# A nanobody against profilin, one mutant at a time

Target, profilin from Bdelloidea: MSGWDQYITNLTSQGITHAGIFGADGSRWAASPNFPNIDNIRDELPKAFSSSPSGILVNGEKYIFIRSAENFAILRKSADGMVVVKLNQAYIVSIGVNQKPEMIIGATSKMGEYLKNCGF

Starting nanobody (VHH): QVQLQESGGGLVQPGGSLRLSCAASGFTRALVAMGWFRQAPGKEREFVAASYPFLGTTNYADSVKGRFTISTDNAKNTVYLQMNSLNSGDTAVYYCAALQGPGGDITYEESYDYWGQGTQVTVSS

Predicted starting complex, target first:
Amino acid sequence: MSGWDQYITNLTSQGITHAGIFGADGSRWAASPNFPNIDNIRDELPKAFSSSPSGILVNGEKYIFIRSAENFAILRKSADGMVVVKLNQAYIVSIGVNQKPEMIIGATSKMGEYLKNCGF
Amino acid sequence: QVQLQESGGGLVQPGGSLRLSCAASGFTRALVAMGWFRQAPGKEREFVAASYPFLGTTNYADSVKGRFTISTDNAKNTVYLQMNSLNSGDTAVYYCAALQGPGGDITYEESYDYWGQGTQVTVSS
Repeated sequence: MSGWDQYITNLTSQGITHAGIFGADGSRWAASPNFPNIDNIRDELPKAFSSSPSGILVNGEKYIFIRSAENFAILRKSADGMVVVKLNQAYIVSIGVNQKPEMIIGATSKMGEYLKNCGF
Repeated sequence: QVQLQESGGGLVQPGGSLRLSCAASGFTRALVAMGWFRQAPGKEREFVAASYPFLGTTNYADSVKGRFTISTDNAKNTVYLQMNSLNSGDTAVYYCAALQGPGGDITYEESYDYWGQGTQVTVSS
């Protein structure tokens, strides 16, 4: 079991439905059970932070871009929320089934700030 | 560069207690994990205890569970190992280790980036 799995458990134990950490190269560092597939994750996650931000495809379904700041992005699909936190080497992705982004952004952003301070 | 300096080792009678300290200096980034390993004469170095500072979770080798406690003092940039109910099997050089790299299993010594010089603990019968 990798040390990254404990960070995923930290997020899901706070009620977040799906959580994952993915390297900027597209590698999977850790993810919760049944984390939905993001095809071509290396190209998809950066879309929310581009100069012309767009949605992210998750299991073939589009999460609509809502807003972003330098280090995080908020997306939605119907009643589901998605928060992506950008690190130097990776992304933290939290998806909340029937959870608005504001219910999941706090925990995800706190973890992102910590990991970024660790040099990730 | 990070430097780790252990202290608190010494000679103790069976059943006694010691508290080891590991002072960290030169840190430019937060640590992912910190741990303690030990090496008895003629044996390979083995895992003792570790923690993830942000998560607050801890891991212990089976041989020390219930007797040893790992803790931290954020203000002093120091990790501690409280060792109670010591027996002759605990005689070893104890090493502090720190992880800054990507996550890995912190019970394996290969996961750690920095190591201290070690402090001797001797439990004499």

The site brought together both ends of the profilin chain. The N-terminal part comprised Met1 and Ser2 in a loop and the helical residues Gly3, Trp4, Gln6, Tyr7 and Asn10. The C-terminal part comprised the helical residues Lys110, Met111, Tyr114, Asn117 and Cys118, followed by Gly119 and Phe120 in a loop.

All structures and binding changes here were computer predictions rather than laboratory observations. Numbering runs sequentially along each chain, without an antibody scheme. Each mutant was made from, and compared with, the running best, initially the starting nanobody, which had no reliable placement on profilin.

## The CDR2 and CDR3 loops

The first mutant carried F54D in CDR2, and predicted binding was reduced. A large aromatic side chain became a small, charged one, but neither version could be placed reliably, so contacts offered no explanation. Phe54 stayed.

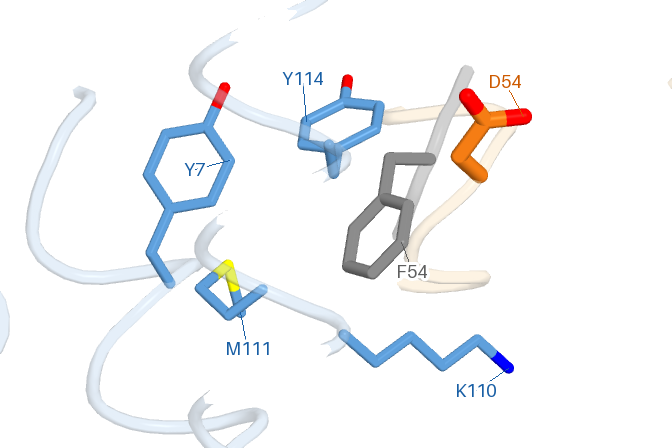
F54D near profilin's Tyr7, Lys110, Met111 and Tyr114, with the old side chain gray, the new one orange and target residues blue. Dashes in these pictures mark polar contacts in a single prediction; the text follows the consensus of the predictions, so the two can differ.

With S111N in CDR3, the modelled interaction got much stronger. The nanobody now took up a defined position, although its Asn111 made no consistent contact with profilin. The effect may have been indirect, perhaps through the conformation of CDR3. This mutant became the running best.

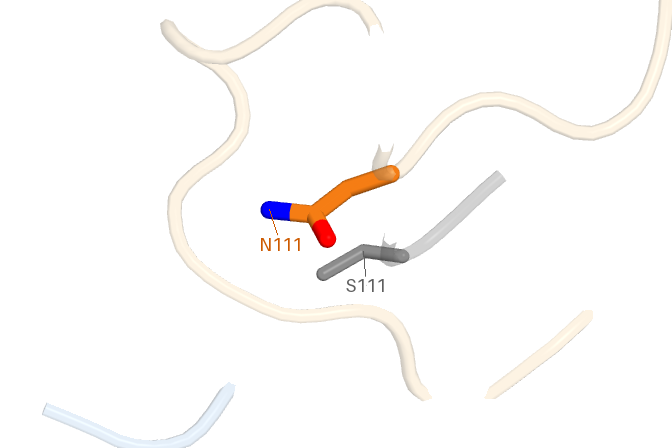
S111N, with no profilin residue close enough to be drawn.

Pairing L55I in CDR2 with G101T in CDR3 left predicted binding essentially unchanged. Ile55, like its isomer leucine, lay against profilin's Gln6, Tyr7 and Asn10. Thr101 rested on the target's Phe120, which glycine had only grazed, and the binder's Val32 and Pro102 gained packing against profilin's Tyr7. The added contact brought no net benefit, and neither replacement was kept.

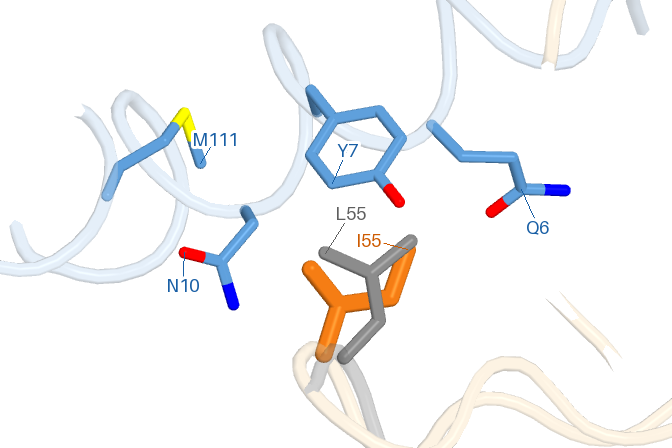
L55I beside profilin's Gln6, Tyr7, Asn10 and Met111.

The mutant combining Y52G in CDR2 with Q100Y in CDR3 underperformed badly in silico. The binder's Tyr52 had packed against and hydrogen-bonded to profilin's Gln6, while Gln100 had brushed the target's Cys118 and Phe120. Afterwards the complex had no dependable arrangement. Removing the Tyr52 side chain was a plausible cause, but the added bulk at position 100 could also have contributed.

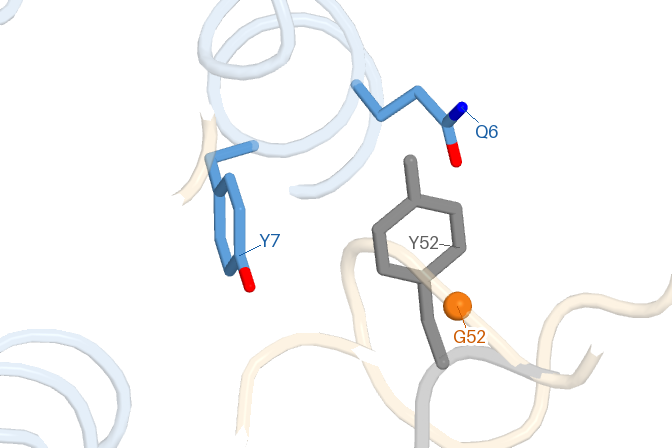
Y52G laid onto the earlier design's pose, near profilin's Gln6 and Tyr7.

The predicted effect of F54L in CDR2 was strongly negative. The binder's Phe54 had nestled against Lys110, Met111 and Tyr114 on profilin's C-terminal helix, and with leucine the nanobody lost its defined position. Hydrophobicity alone seemed insufficient, possibly because a branched side chain cannot reproduce the broad, flat face of a ring.

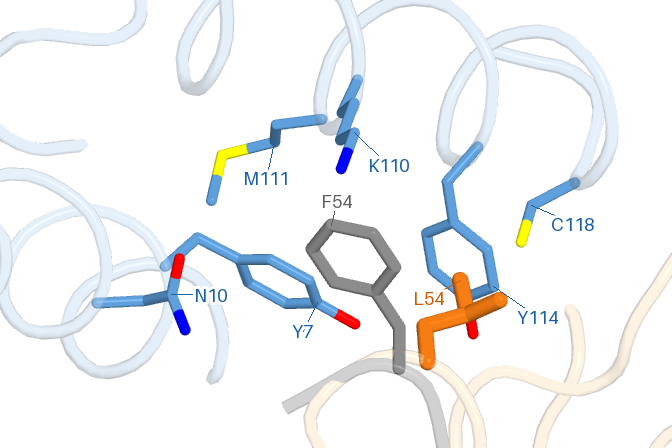
F54L laid onto the earlier design's pose, with profilin residues including Lys110, Met111 and Tyr114.

## Along the C-terminal helix

Together, A30P in CDR1 and D105P in CDR3 were expected to hurt binding. Pro30 preserved alanine's packing against profilin's Asn117 and Cys118 but lost the backbone-to-backbone hydrogen bond with Asn117. Proline lacks an amide hydrogen and restricts the backbone, either of which might have broken that bond. Position 105 skimmed the target's Met1 before and after, and its share in the outcome could not be separated.

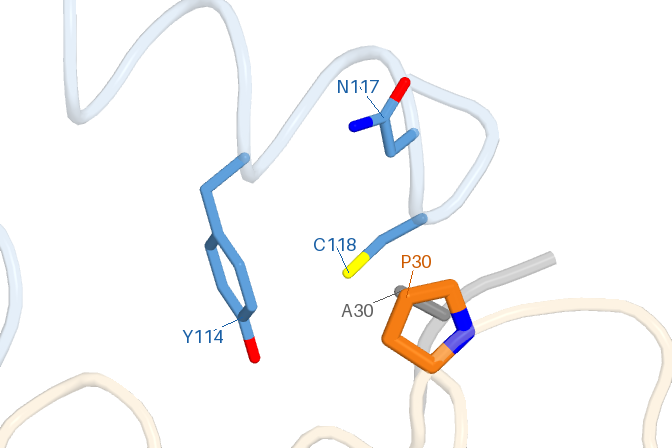
A30P beside profilin's Tyr114, Asn117 and Cys118.

A30G, alone at the same CDR1 position, made the modelled interaction weaker. Glycine kept the backbone bond with profilin's Asn117 but gave up the packing against Asn117 and Cys118. New contacts from the binder's Val32 and Tyr52 to the target's Tyr7 did not compensate. Alanine's methyl group probably supplied useful packing or steadied the loop, and Ala30 was retained.

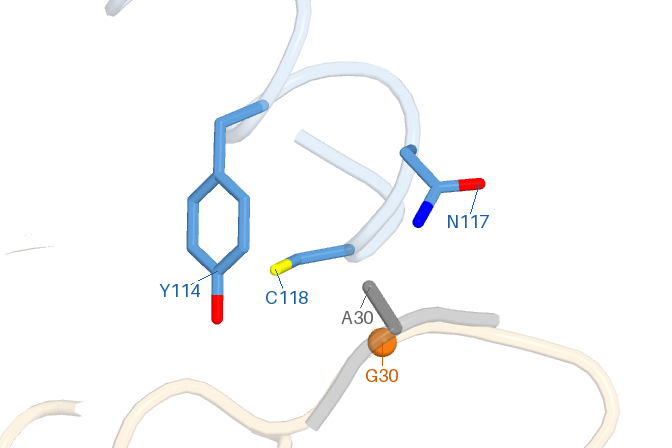
A30G next to profilin's Tyr114, Asn117 and Cys118.

Back in CDR2, F54N sharply reduced predicted binding. Where phenylalanine had covered profilin's Lys110, Met111 and Tyr114, asparagine yielded no trustworthy complex. A short polar amide was presumably a poor partner for the lysine's hydrocarbon stem, the methionine and the tyrosine ring.

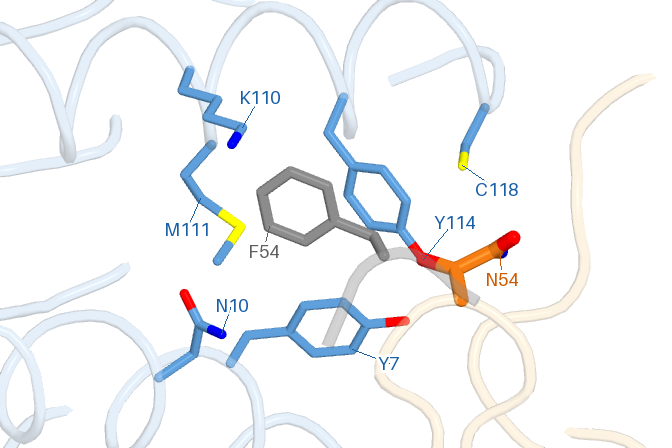
F54N among profilin residues including Lys110, Met111 and Tyr114.

## CDR3 and CDR1 at profilin's chain ends

The mutant carrying Q100L and G103A, both in CDR3, far outperformed the running best in silico. Leu100, like glutamine, only brushed profilin's Cys118 and Phe120, while Ala103 added a glancing contact with the target's Gln6 to an existing one with Gly3. Between them, the binder's Pro102 gained packing against profilin's Tyr7. A less polar, less flexible loop may have seated that proline better, though neither replacement could be credited alone. Both joined S111N in the new running best.

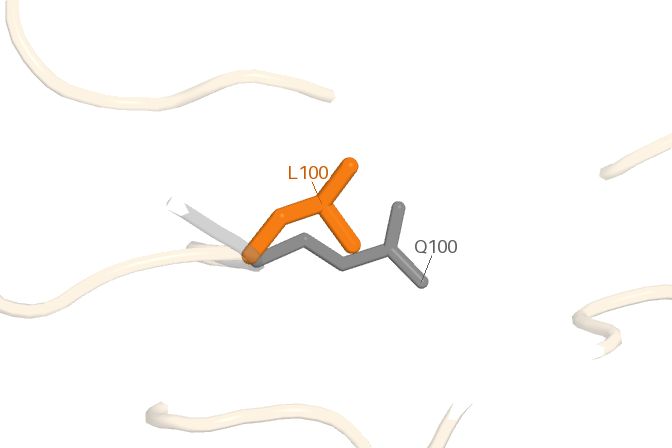
Q100L, with no profilin residue near enough to appear.

G104A, further along CDR3, had a roughly neutral predicted effect. Both residues made only light contact with profilin's Met1, Ser2 and Gly3, suggesting that this edge had room for a methyl group but little use for it. Gly104 stayed.

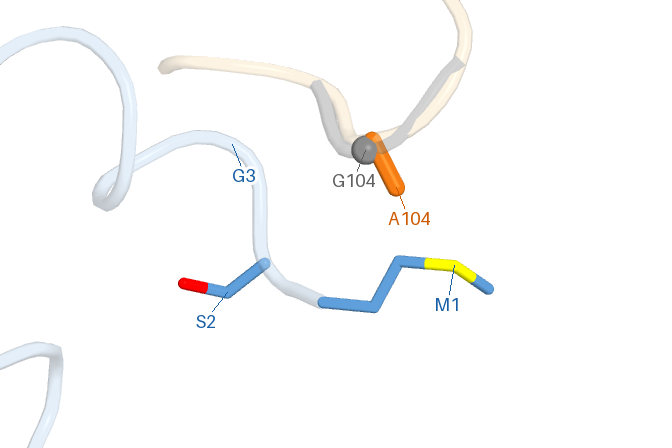
G104A beside profilin's Met1, Ser2 and Gly3.

With L31G in CDR1, the modelled interaction got much weaker. Leu31 had hydrogen-bonded to profilin's Tyr114 through its backbone, and the mutant could not be placed with any certainty. Because glycine has the same backbone groups, that contact did not explain the loss. The leucine side chain may have helped hold CDR1 in shape.

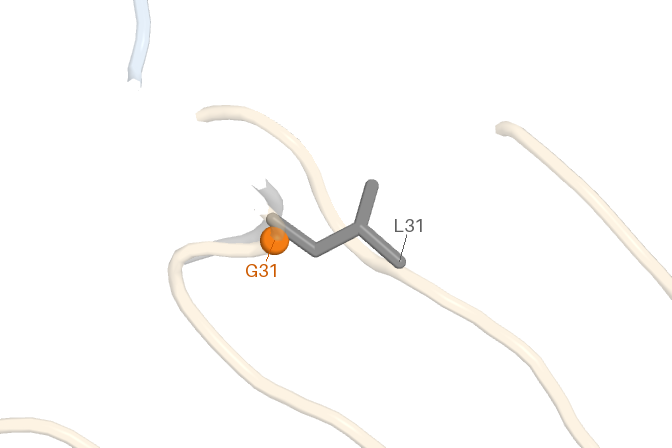
L31G, with no target residue within drawing range.

Predicted binding was about the same after R29K in CDR1. Arg29 had packed against profilin's Cys118 and hydrogen-bonded to its backbone, whereas lysine lacked the bond but lay against both Cys118 and Gly119. Either long, positively charged side chain appeared to serve, and the running best kept arginine.

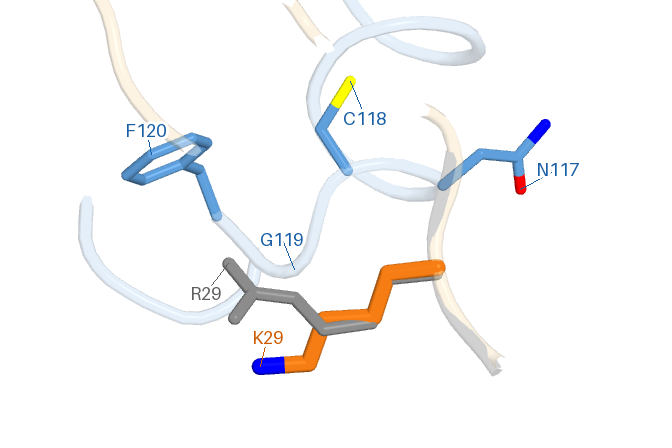
R29K near profilin's Asn117, Cys118, Gly119 and Phe120.

## Around profilin's Tyr7, Tyr114 and Phe120

F54V in CDR2 was expected to hurt binding severely. With the ring gone from profilin's Lys110, Met111 and Tyr114, no reliable binding mode remained. Valine is nonpolar but short and branched near the backbone, so it probably could not span the surface that phenylalanine had covered.

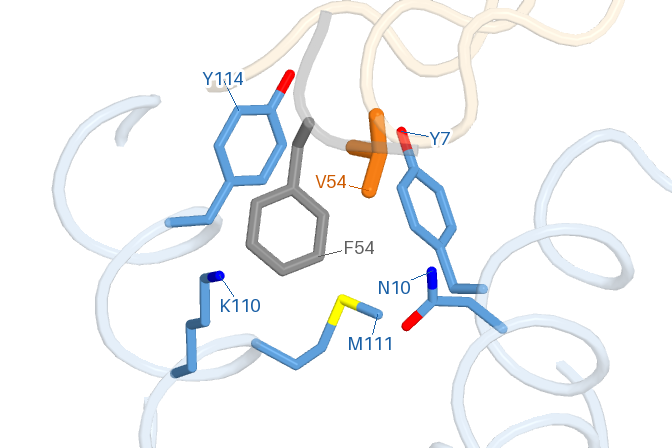
F54V with profilin's Tyr7, Asn10, Lys110, Met111 and Tyr114.

The CDR3 mutant P102H underperformed in silico. Pro102 had fitted against profilin's Gly3, Trp4, Tyr7 and Phe120, bridging both ends of the chain, while histidine merely grazed Phe120. Elsewhere, the binder's Val32 and Ala103 gained packing against the target's Phe120 and Gly3 respectively, and its Thr57 formed a hydrogen bond to Gln6. These did not make up the difference, suggesting that the compact, nonpolar proline suited this aromatic cluster better.

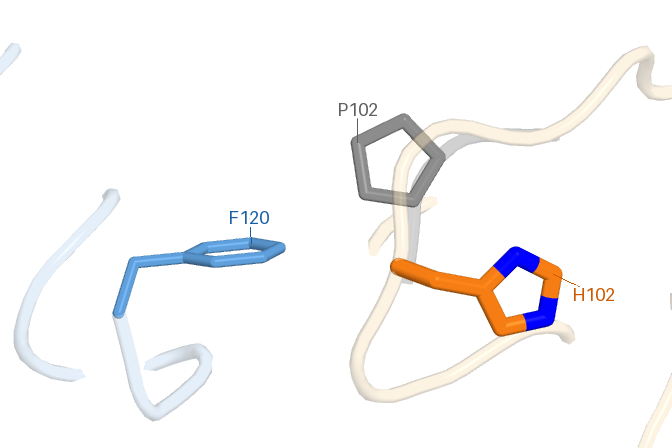
P102H near profilin's Phe120, with the old binder laid onto the new pose.

Combining R29K in CDR1 with E109L in CDR3 left the modelled interaction about as strong as before. Lys29 again exchanged the hydrogen bond to profilin's Cys118 for added packing against Gly119. Binder position 109 had no lasting contact as either glutamate or leucine, consistent with its charge mattering little. Neither replacement was carried forward.

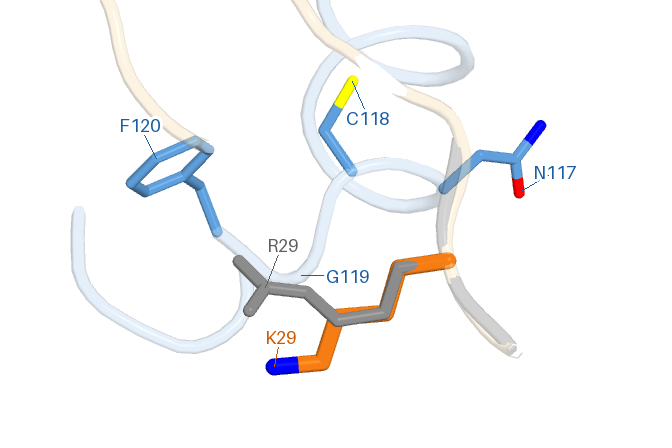
R29K alongside profilin's Asn117, Cys118, Gly119 and Phe120.

V32M in CDR1 was expected neither to help nor to hurt. Valine had rested on profilin's Cys118, and the longer methionine also reached Tyr7 and Phe120. The backbone of Met32 hydrogen-bonded to the target's Tyr114, but the binder's Leu31 lost its own bond to that residue. The gains and the loss may have balanced, and Val32 stayed.

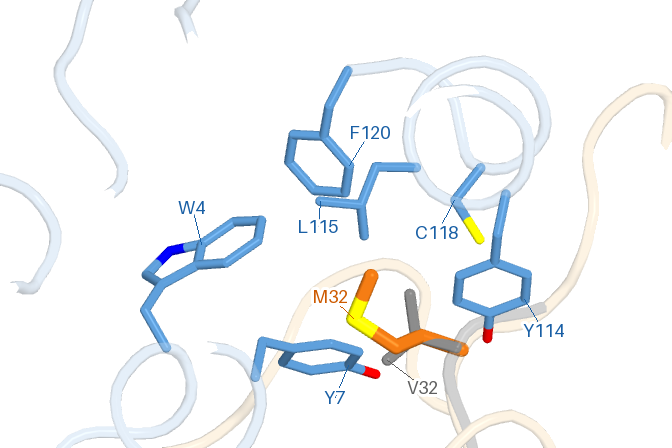
V32M among profilin residues including Tyr7, Tyr114, Cys118 and Phe120.

For L100R in CDR3, the predicted effect was large and negative. Arginine skimmed profilin's Cys118 and Phe120 just as leucine had, and the binder's Arg29 even gained packing against Gly119, so the contacts did not account for the result. One possibility was that a long, charged side chain was poorly accommodated within the loop.

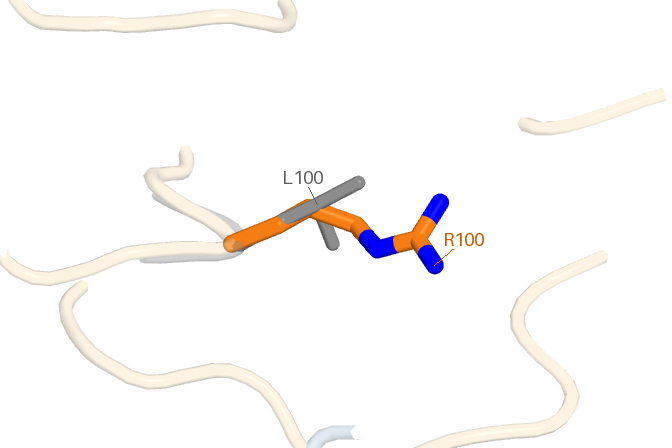
L100R, with no profilin residue close enough to show.

F54Y in CDR2 left predicted binding effectively unchanged. Tyr54 preserved the packing against profilin's Lys110, Met111 and Tyr114, extended it to Tyr7 and hydrogen-bonded to the backbone of Met111. Set beside aspartate, leucine, asparagine and valine, this pointed to the aromatic ring as the important feature, with the hydroxyl simply tolerated. Phe54 was retained.

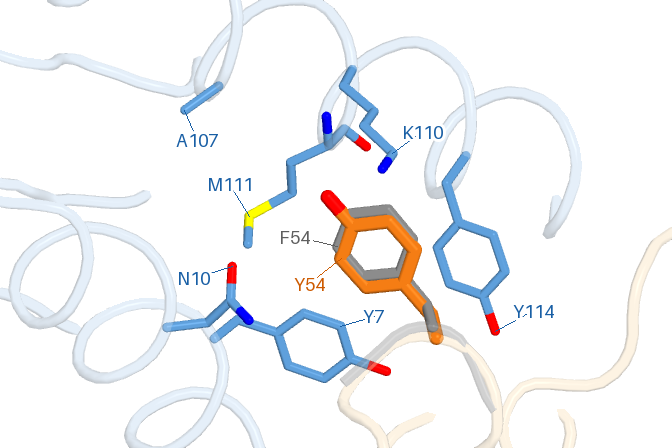
F54Y among profilin residues including Tyr7, Lys110, Met111 and Tyr114.

## The whole interface

The best design overall carried S111N, Q100L and G103A. It far outperformed the starting nanobody in silico, and its interface was predicted with confidence.

Final nanobody: QVQLQESGGGLVQPGGSLRLSCAASGFTRALVAMGWFRQAPGKEREFVAASYPFLGTTNYADSVKGRFTISTDNAKNTVYLQMNSLNSGDTAVYYCAALLGPAGDITYEENYDYWGQGTQVTVSS

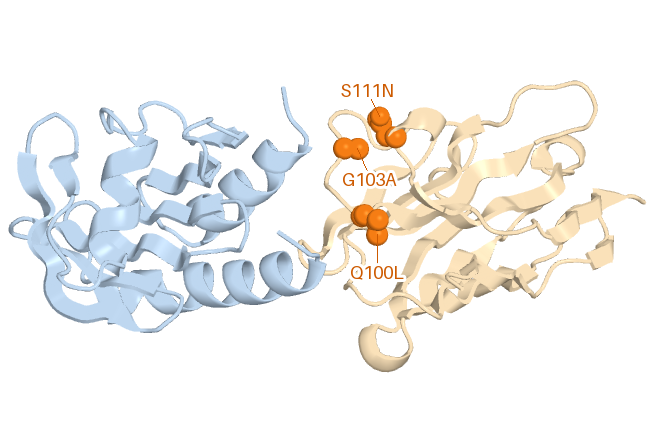
The final complex, with profilin pale blue, the nanobody pale orange and the side chains that differ from the start as orange spheres.

The predictions favored a binder that engaged both terminal helices of profilin. In CDR2, that meant an aromatic ring at position 54, phenylalanine or tyrosine, against the target's Lys110, Met111 and Tyr114. Beside it, Tyr52 bonded to profilin's Gln6, and an aliphatic residue at position 55 covered Gln6, Tyr7 and Asn10. In CDR1, they favored Ala30 for its combined packing and backbone bond at the target's Asn117, and leucine over glycine at position 31. Position 29 accepted arginine or lysine, and position 32 valine or methionine.

In CDR3, the predictions favored Pro102 against profilin's Trp4, Tyr7 and Phe120, along with Asn111 and the Leu100 and Ala103 pair, replacements that made little or no direct contact. They argued against non-aromatic residues at binder position 54, glycine at 30 or 31, histidine at 102 and arginine at 100, as well as the pairs Y52G with Q100Y and A30P with D105P. Extra contacts alone were no assurance of better predicted binding.